The target is a YcbK family protein from Negativicutes, possibly a single domain of it: MLSKYFYESELECKGYQRGNGCCNGLPADGMNVELMQKLDALREAVQRPVYVTSGYRCPIHNSKVSYATLSFHTKGMAADIYCDGMTVDELADKAVNIGFRGVERNYDMDYVHVDVRPEQYYFVHLNGADYECDGRGNII

The starting binder is an antibody Fv: VH: QVKLQQSGAEFVKAGASVKLSCKTSGYTFTYLSMHWVKQSPGQGLEWIGEIDPYFGDTNYNQKFKGKATLTVDKSSSTAYMHLNSLTSEDSAVYYCTSIRIGFDSWGQGTTVTVSS VL: DIELTQSPLSLPVSLGDQASISCTSSQSLQNENGVIYLHWYLQKPGQSPKLLIYTVSYRASGVPDRFSGSGSGTDFTLKISRVEAADLGIYFCSQRLYGQTTFGGGTKLEIK

In silico complex, binder last:
């Protein structure tokens, strides 16, 4: 297991399932430790399963699903998550309180992106664009 | 306000090298990848590549591998592009641009003129 | 490599005309999440390019609603319902797929 609540299979690159010819695995140095610690803390705070739709993305898979070639997902430093019975705002508010420094509220696709970037950056994704926001999701 | 200020025009001889700069302000330098674009005479645009100012990772258009080298200086919030072994085909306007989906900021462009 | 072909190369108009510019891709631009990162830029004389339309059909901030984008698969269109003097310049489409960005060859919108 990677952590108290998460198995390797939950964070592994999913590109092989799409026939992308990429690796089915984790980064060579493993998933980022701070990321996994904060995911566990978030899981405890919400007291229900936190589902990971995307964890590590190898560069090949990332290039087929993301505009951003140079993504924190390619470093094992990010996860896209949702939690049944919680809104994007509720889950993102919890993630901000846990101390994730990167938090995206994706209203178009109904998920939260969390990462452990060095400097705080919060944003919303709405109608195809990224808008910088405060810790409560208010566009600034 | 996001601002990208590029270095001045370059007039250089064929075979020389040049280093162009792009100084940023109005956002945290490490938030967004910096991209570089070449505009040739006749108005064609070509994407050269991008650099992640936090990780230092680069992603190049294959055509420009070996021609262009992208670097950053975090302390001065400045991105650089080094062009080597210049020929007349490198005479163009070069832009830096900071992009997120739905928004763009472009430098004013730097004209490079390569003489034979 | 993904090639974008714009048509026409030059589009002479009178002010108040409707204008239509085509961008055709050598392959589908839809990524594996179903998103198409096809953008339109306007470069006015003496200026840097500026984003008009992103992701096929969304207008960038401050872009008037007389600009519209549409398309799918390989065929994309930018329309201007009533051309104004401020709209004159060169229009470029661009795409982003597989970590690479390419541009169309440009369409010059100019007075007849």

The site centres on the target's stretch from Ser63 to Met77, flanked by Arg18 and by a patch running from Pro118 to Glu132. Binder residues always carry VH or VL and are numbered sequentially along each chain, not by an antibody scheme; all other numbered residues are the target's. Each variant is compared with the parent sequence, the best design up to that point. Every structure and binding change here is a computational prediction, not an observation.

## Variant 1: VL 96

What happens with aspartate in place of VL Arg96? This CDR-L3 arginine packs against Tyr67 and hydrogen-bonds to its backbone and to Thr69.

Result: Predicted binding is far weaker, and the swap is dropped. No reliable pose emerges. A short, acidic side chain probably cannot replace arginine's reach and hydrogen-bond donors.

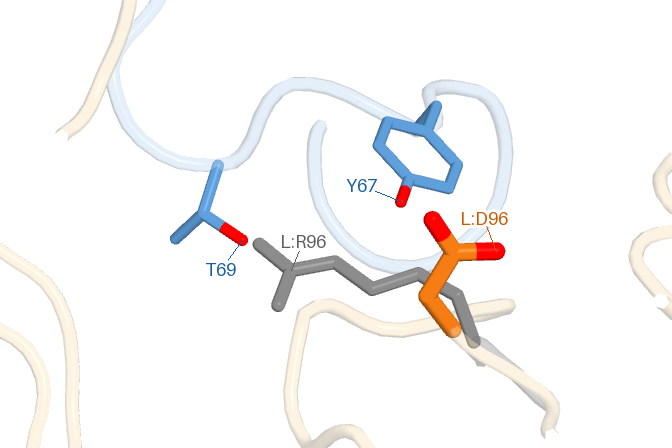
Aspartate in place of VL Arg96, overlaid on the parent's pose by Tyr67 and Thr69, with the old side chain gray, the new one orange and target residues blue. Dashes in these pictures mark polar contacts in a single prediction; the text goes by what most predictions agree on, which may be fewer bonds.

## Variant 2: VL 98

How does aspartate fare in place of VL Tyr98? The CDR-L3 tyrosine rests on Lys64 and shares a backbone hydrogen bond with Ser63.

Result: Predicted affinity rises, making this the parent sequence. The aspartate keeps the backbone bond and forms a salt bridge with Lys64, which likely prefers an opposite charge to a ring. Elsewhere, VH Glu50 trades packing on Leu70 for a hydrogen bond to Thr69, and CDR-H1 loses contacts with Glu119 and Gln120.

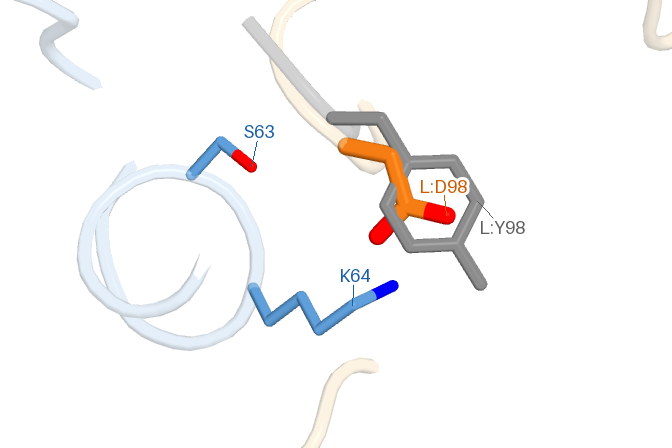
Aspartate in place of VL Tyr98, with Ser63 and Lys64.

## Variant 3: VL 31

What about aspartate in place of VL Asn31, a CDR-L1 residue that also lies against Lys64?

Result: The variant is predicted to bind worse and is set aside. The aspartate only grazes Lys64, and VL Asn33 loses Val65, although VL Glu32 picks it up. With VL Glu32 and VL Asp98 nearby, another acid may add more repulsion than attraction.

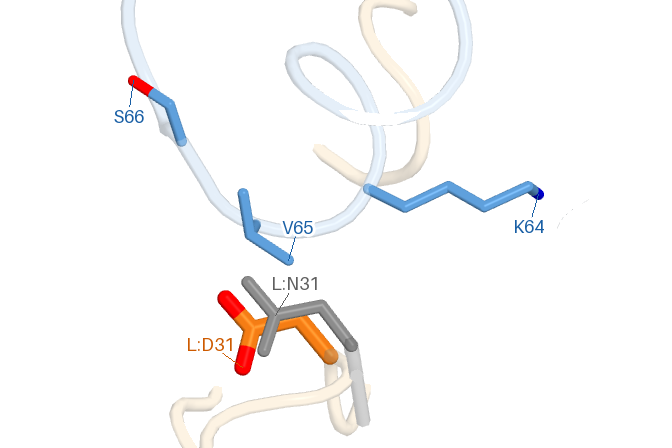
Aspartate in place of VL Asn31, with Lys64, Val65 and Ser66.

## Variant 4: VL 31

How does the opposite charge do, with arginine in place of VL Asn31 against Lys64?

Result: Predicted affinity falls sharply, so the asparagine stays. The model finds no dependable pose, but a long, positive side chain plausibly crowds and repels Lys64. Neither charge tried matches the neutral amide.

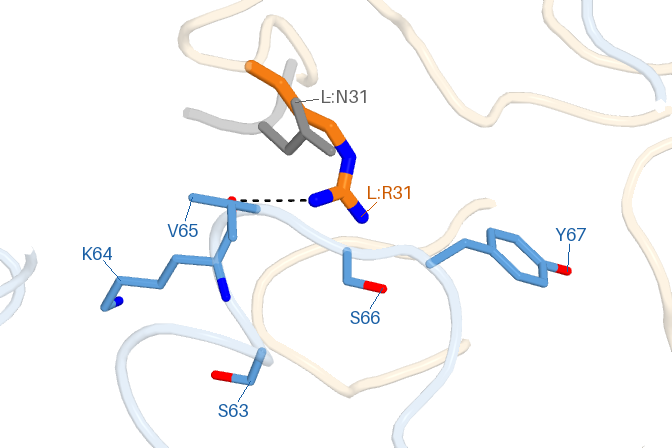
Arginine in place of VL Asn31, with target residues Ser63 through Tyr67.

## Variant 5: VH 33

What follows from aspartate in place of VH Ser33? The CDR-H1 serine makes only faint contact with Thr69 and Leu70.

Result: Predicted binding is stronger, and the swap is carried forward. The aspartate packs against both residues and hydrogen-bonds to both backbones, while VH Phe55 gains contact with Met77. Its carboxylate seems well placed to accept bonds from backbone NH groups that serine does not reach.

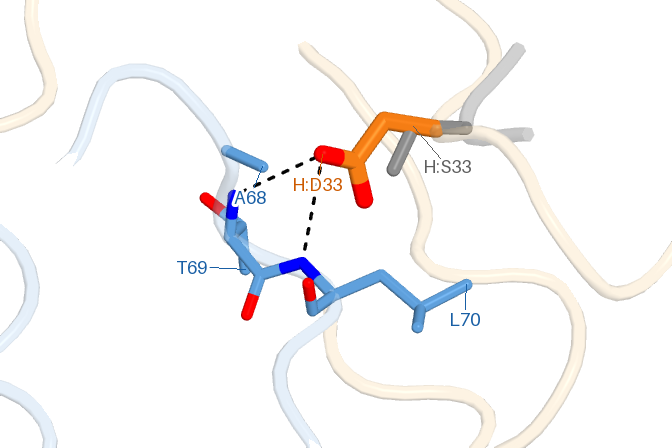
Aspartate in place of VH Ser33, with Ala68, Thr69 and Leu70.

## Variant 6: VL 32

What does lysine do in place of VL Glu32? This CDR-L1 glutamate forms a salt bridge with Arg18 and meets Lys64 through packing and a backbone hydrogen bond.

Result: By the model, the variant is much less likely to bind, and the parent sequence stands. The lysine keeps the Lys64 contacts and touches Asn20, but the salt bridge is gone. Repulsion from Arg18 and Lys64 probably adds to the cost.

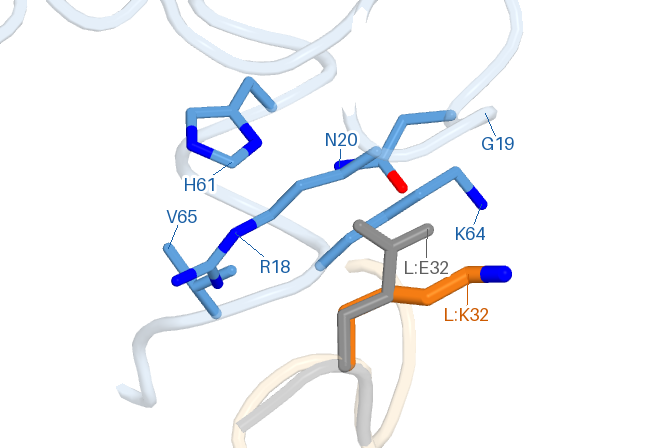
Lysine in place of VL Glu32, with Arg18, Asn20, Lys64 and neighbouring target residues.

## Variant 7: VH 32, 33 and 99

What comes of combining isoleucine in place of VH Leu32, serine in place of VH Asp33 and leucine in place of VH Ile99? Respectively, the old residues brush Leu70, bond to the Thr69 and Leu70 backbones, and pack on Tyr67 from CDR-H3.

Result: Predicted affinity decreases greatly, and none is kept. VH Leu99 still meets Tyr67, but the other two make no lasting contact, and VH Ile101 and VH Phe103 lose their packing on Tyr67 and Tyr131. Undoing variant 5 likely contributes, though the other swaps may share the cost.

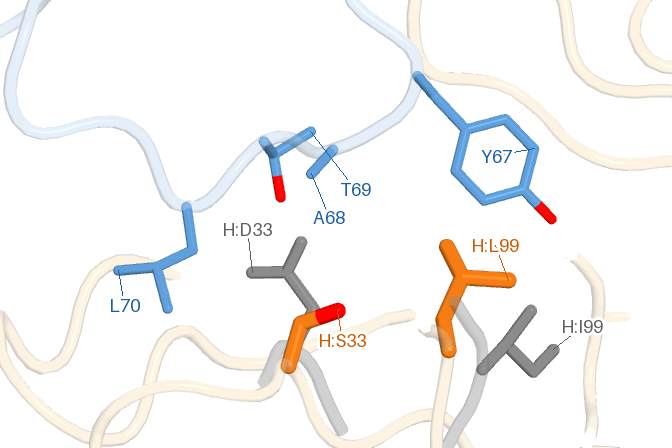
Serine in place of VH Asp33 and leucine in place of VH Ile99, with Tyr67 through Leu70.

## Variant 8: VH 31

How does arginine fare in place of VH Tyr31? In the parent sequence, this CDR-H1 tyrosine lies against Arg117 and Tyr121 and hydrogen-bonds to the Glu119 backbone.

Result: Predicted affinity increases, and the arginine joins the parent sequence. It keeps the packing on Tyr121 and forms a salt bridge with Glu132, which apparently outweighs the contacts given up.

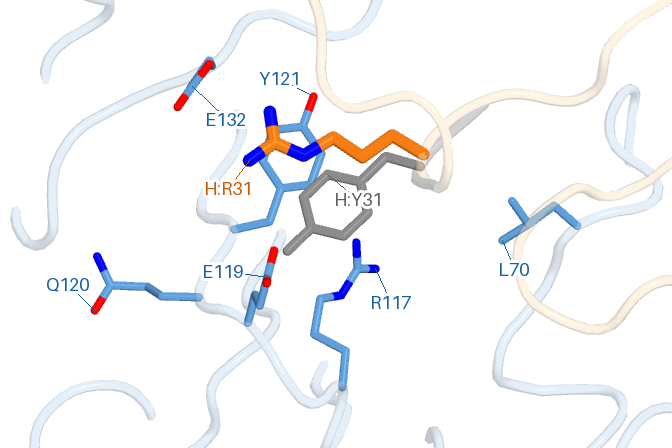
Arginine in place of VH Tyr31, with Arg117, Glu119, Tyr121, Glu132 and nearby target residues.

## Variant 9: VH 55

What happens with glutamine in place of VH Phe55, whose CDR-H2 ring packs against Phe72, Lys75 and Met77?

Result: Predicted binding is weaker, so phenylalanine remains. The glutamine touches and hydrogen-bonds to Lys75 but loses Phe72 and Met77, and the salt bridge to Lys75 shifts from VH Asp57 to VH Asp52. One polar bond seems a poor exchange for covering a hydrophobic patch.

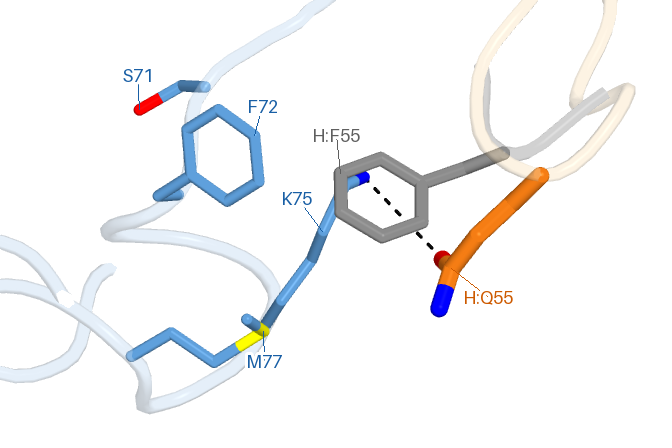
Glutamine in place of VH Phe55, with Ser71, Phe72, Lys75 and Met77.

## Variant 10: VH 101, VH 103 and VL 58

What is the joint effect of valine in place of VH Ile101, leucine in place of VH Phe103 and asparagine in place of VL Tyr58? The two CDR-H3 residues pack on Tyr67 and Tyr131 respectively, and the CDR-L2 tyrosine on Asn127.

Result: Predicted affinity is about the same, and the parent sequence is retained. The valine still meets Tyr67, the leucine loses Tyr131, and the asparagine scarcely reaches Asn127. The lost contacts may matter little, or the swaps may offset one another.

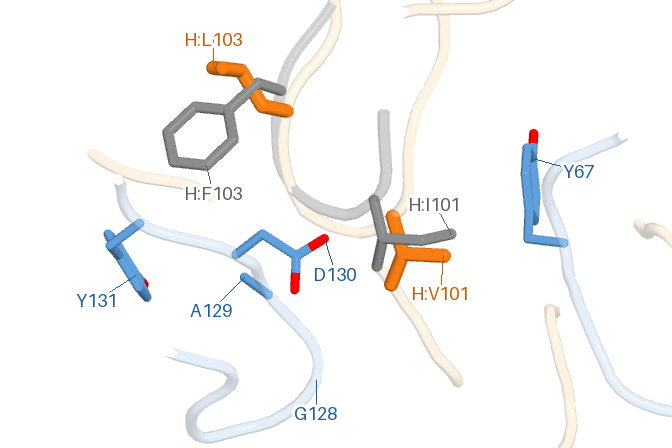
Valine in place of VH Ile101 and leucine in place of VH Phe103, with Tyr67 and Gly128 through Tyr131.

## Variant 11: VH 32, 54 and 101

What about asparagine in place of VH Leu32, leucine in place of VH Tyr54 and tyrosine in place of VH Ile101? The first old residue skims Leu70, the second packs on Phe72 and Pro118 from CDR-H2, and the third on Tyr67.

Result: This variant is predicted to bind better, and all three swaps carry forward. The first two leave their contacts unchanged. VH Tyr101 packs against Tyr67, His125, Ala129 and Asp130, and hydrogen-bonds to Ser66 and the backbones of Tyr67 and Asp130. A ring bridging both parts of the site is a plausible explanation, but no variant tests it alone.

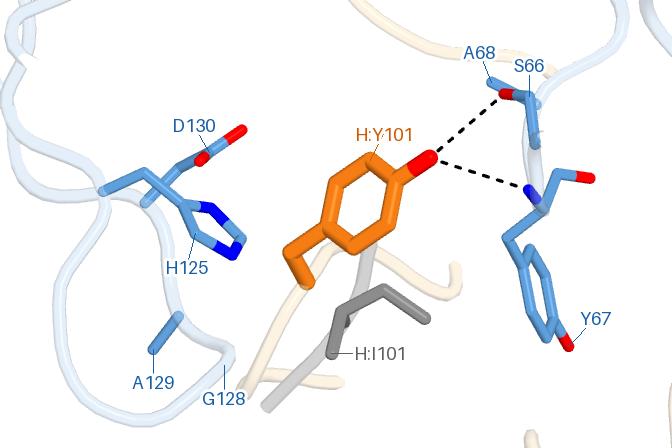
Tyrosine in place of VH Ile101, with Ser66, Tyr67, His125, Ala129, Asp130 and their neighbours.

## Variant 12: VH 33

How does histidine do in place of VH Asp33, which packs on Thr69 and Leu70 and bonds to both backbones?

Result: Predicted affinity falls, and the aspartate stays. Histidine holds Leu70 but not Thr69, and VH Tyr101 loses its bond to Ser66. The ring probably cannot reproduce the compact carboxylate's paired hydrogen bonds.

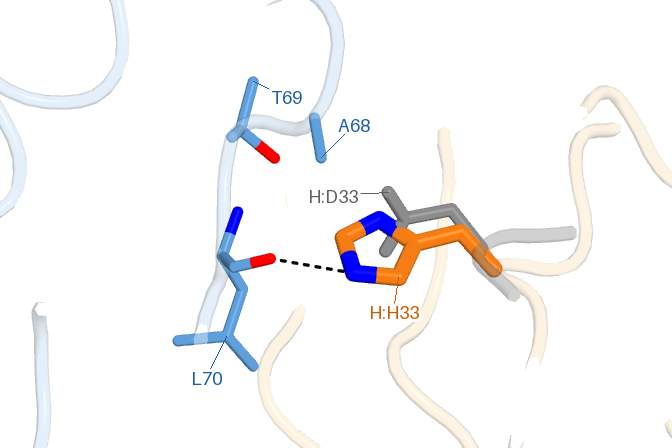
Histidine in place of VH Asp33, with Ala68, Thr69 and Leu70.

## Variant 13: VH 103

What changes with tyrosine in place of VH Phe103, which rests against Tyr131?

Result: Predicted binding is essentially unchanged, and the swap is not adopted. The tyrosine only brushes Asp130 and Tyr131, while VH Arg100 gains a bond to the Asp130 backbone. Together with variant 10, this suggests that packing on Tyr131 is dispensable.

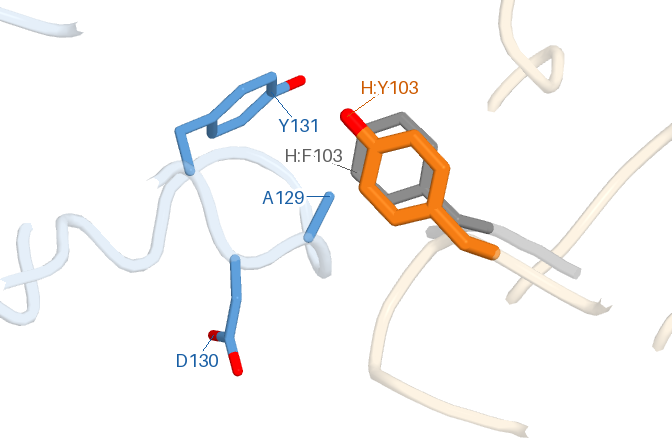
Tyrosine in place of VH Phe103, with Ala129, Asp130 and Tyr131.

## Variant 14: VH 33, VL 54 and VL 98

What follows from valine in place of VH Asp33, serine in place of VL Tyr54 and tryptophan in place of VL Asp98? The aspartates engage the Thr69–Leu70 backbone and Lys64 respectively. The framework tyrosine covers Gly128 and Ala129 and bonds to the Asn127 backbone.

Result: The variant is predicted to bind far worse and is discarded. Valine merely packs on Leu70, and serine hardly reaches Gly128. Tryptophan keeps the Ser63 backbone bond but lies on Lys64 without a salt bridge. Each loss could contribute, and their shares cannot be separated.

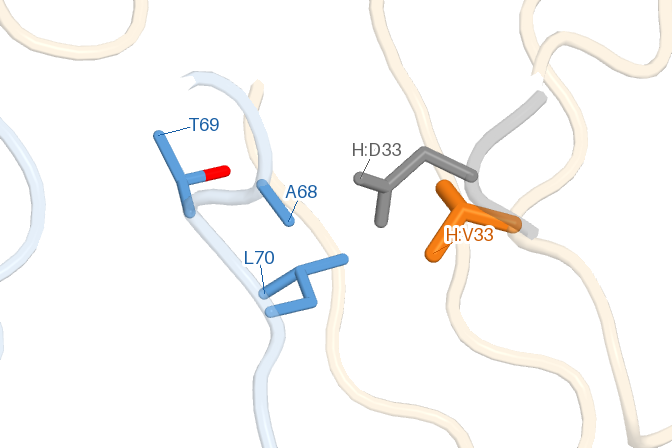
Valine in place of VH Asp33, with Ala68, Thr69 and Leu70.

## Variant 15: VH 55, VL 37 and VL 96

What comes of leucine in place of VH Phe55, lysine in place of VL Tyr37 and tryptophan in place of VL Arg96? The phenylalanine packs on Phe72 and Lys75, the CDR-L1 tyrosine on Ser66 and Tyr67, and the arginine bonds to Thr69 and the Tyr67 backbone.

Result: Predicted affinity decreases steeply, leaving the parent sequence as it is. Without a trustworthy pose, contacts cannot explain the drop. Losing the arginine is a suspect, given variant 1, but is not isolated here.

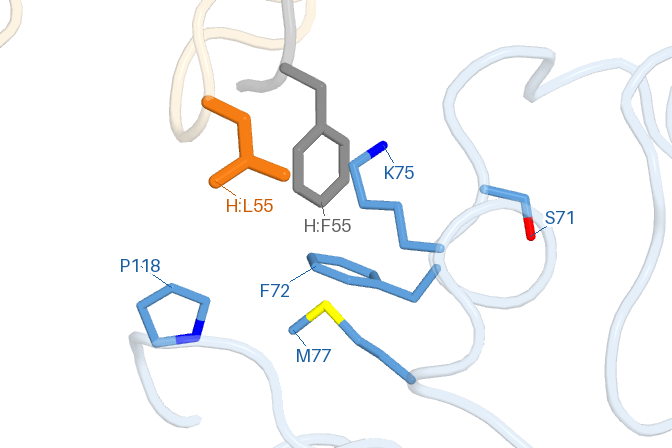
Leucine in place of VH Phe55, with Phe72, Lys75, Met77, Pro118 and Ser71.

## What the predictions favor

The best design overall is variant 11: VH: QVKLQQSGAEFVKAGASVKLSCKTSGYTFTRNDMHWVKQSPGQGLEWIGEIDPLFGDTNYNQKFKGKATLTVDKSSSTAYMHLNSLTSEDSAVYYCTSIRYGFDSWGQGTTVTVSS VL: DIELTQSPLSLPVSLGDQASISCTSSQSLQNENGVIYLHWYLQKPGQSPKLLIYTVSYRASGVPDRFSGSGSGTDFTLKISRVEAADLGIYFCSQRLDGQTTFGGGTKLEIK

It differs from the start by VH Arg31, VH Asn32, VH Asp33, VH Leu54, VH Tyr101 and VL Asp98. It is predicted to bind far better, and its modelled interface is confident.

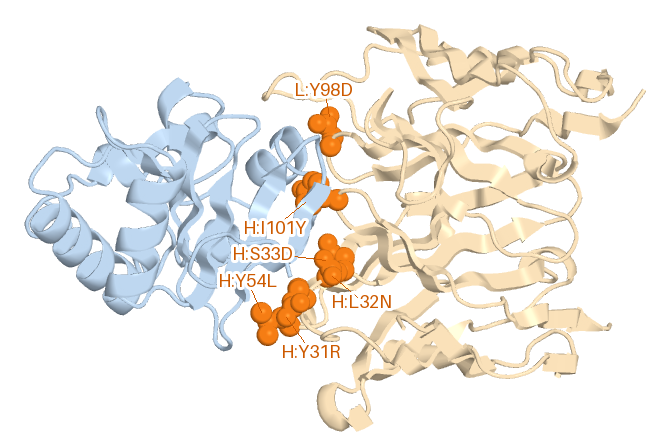
The final complex, with the target pale blue, the binder pale orange and side chains that differ from the start as orange spheres.

The predictions favor a firm hold on the target's Tyr67–Leu70 loop, with a long hydrogen-bond donor, arginine, at VL 96 and a compact acceptor, aspartate, at VH 33. Around it they favor matched charges: acids at VL 98 and VL 32 facing Lys64 and Arg18, and arginine at VH 31 facing Glu132. Phenylalanine at VH 55 suits the Phe72 patch. Tyrosine at VH 101 appears useful for bridging Tyr67 and Asp130, though it arrives with two other swaps, while VH 103 looks tolerant.

They argue against either charge at VL 31, a positive charge at VL 32, an acid at VL 96, a polar side chain such as glutamine at VH 55, and giving up the paired backbone bonds at VH 33.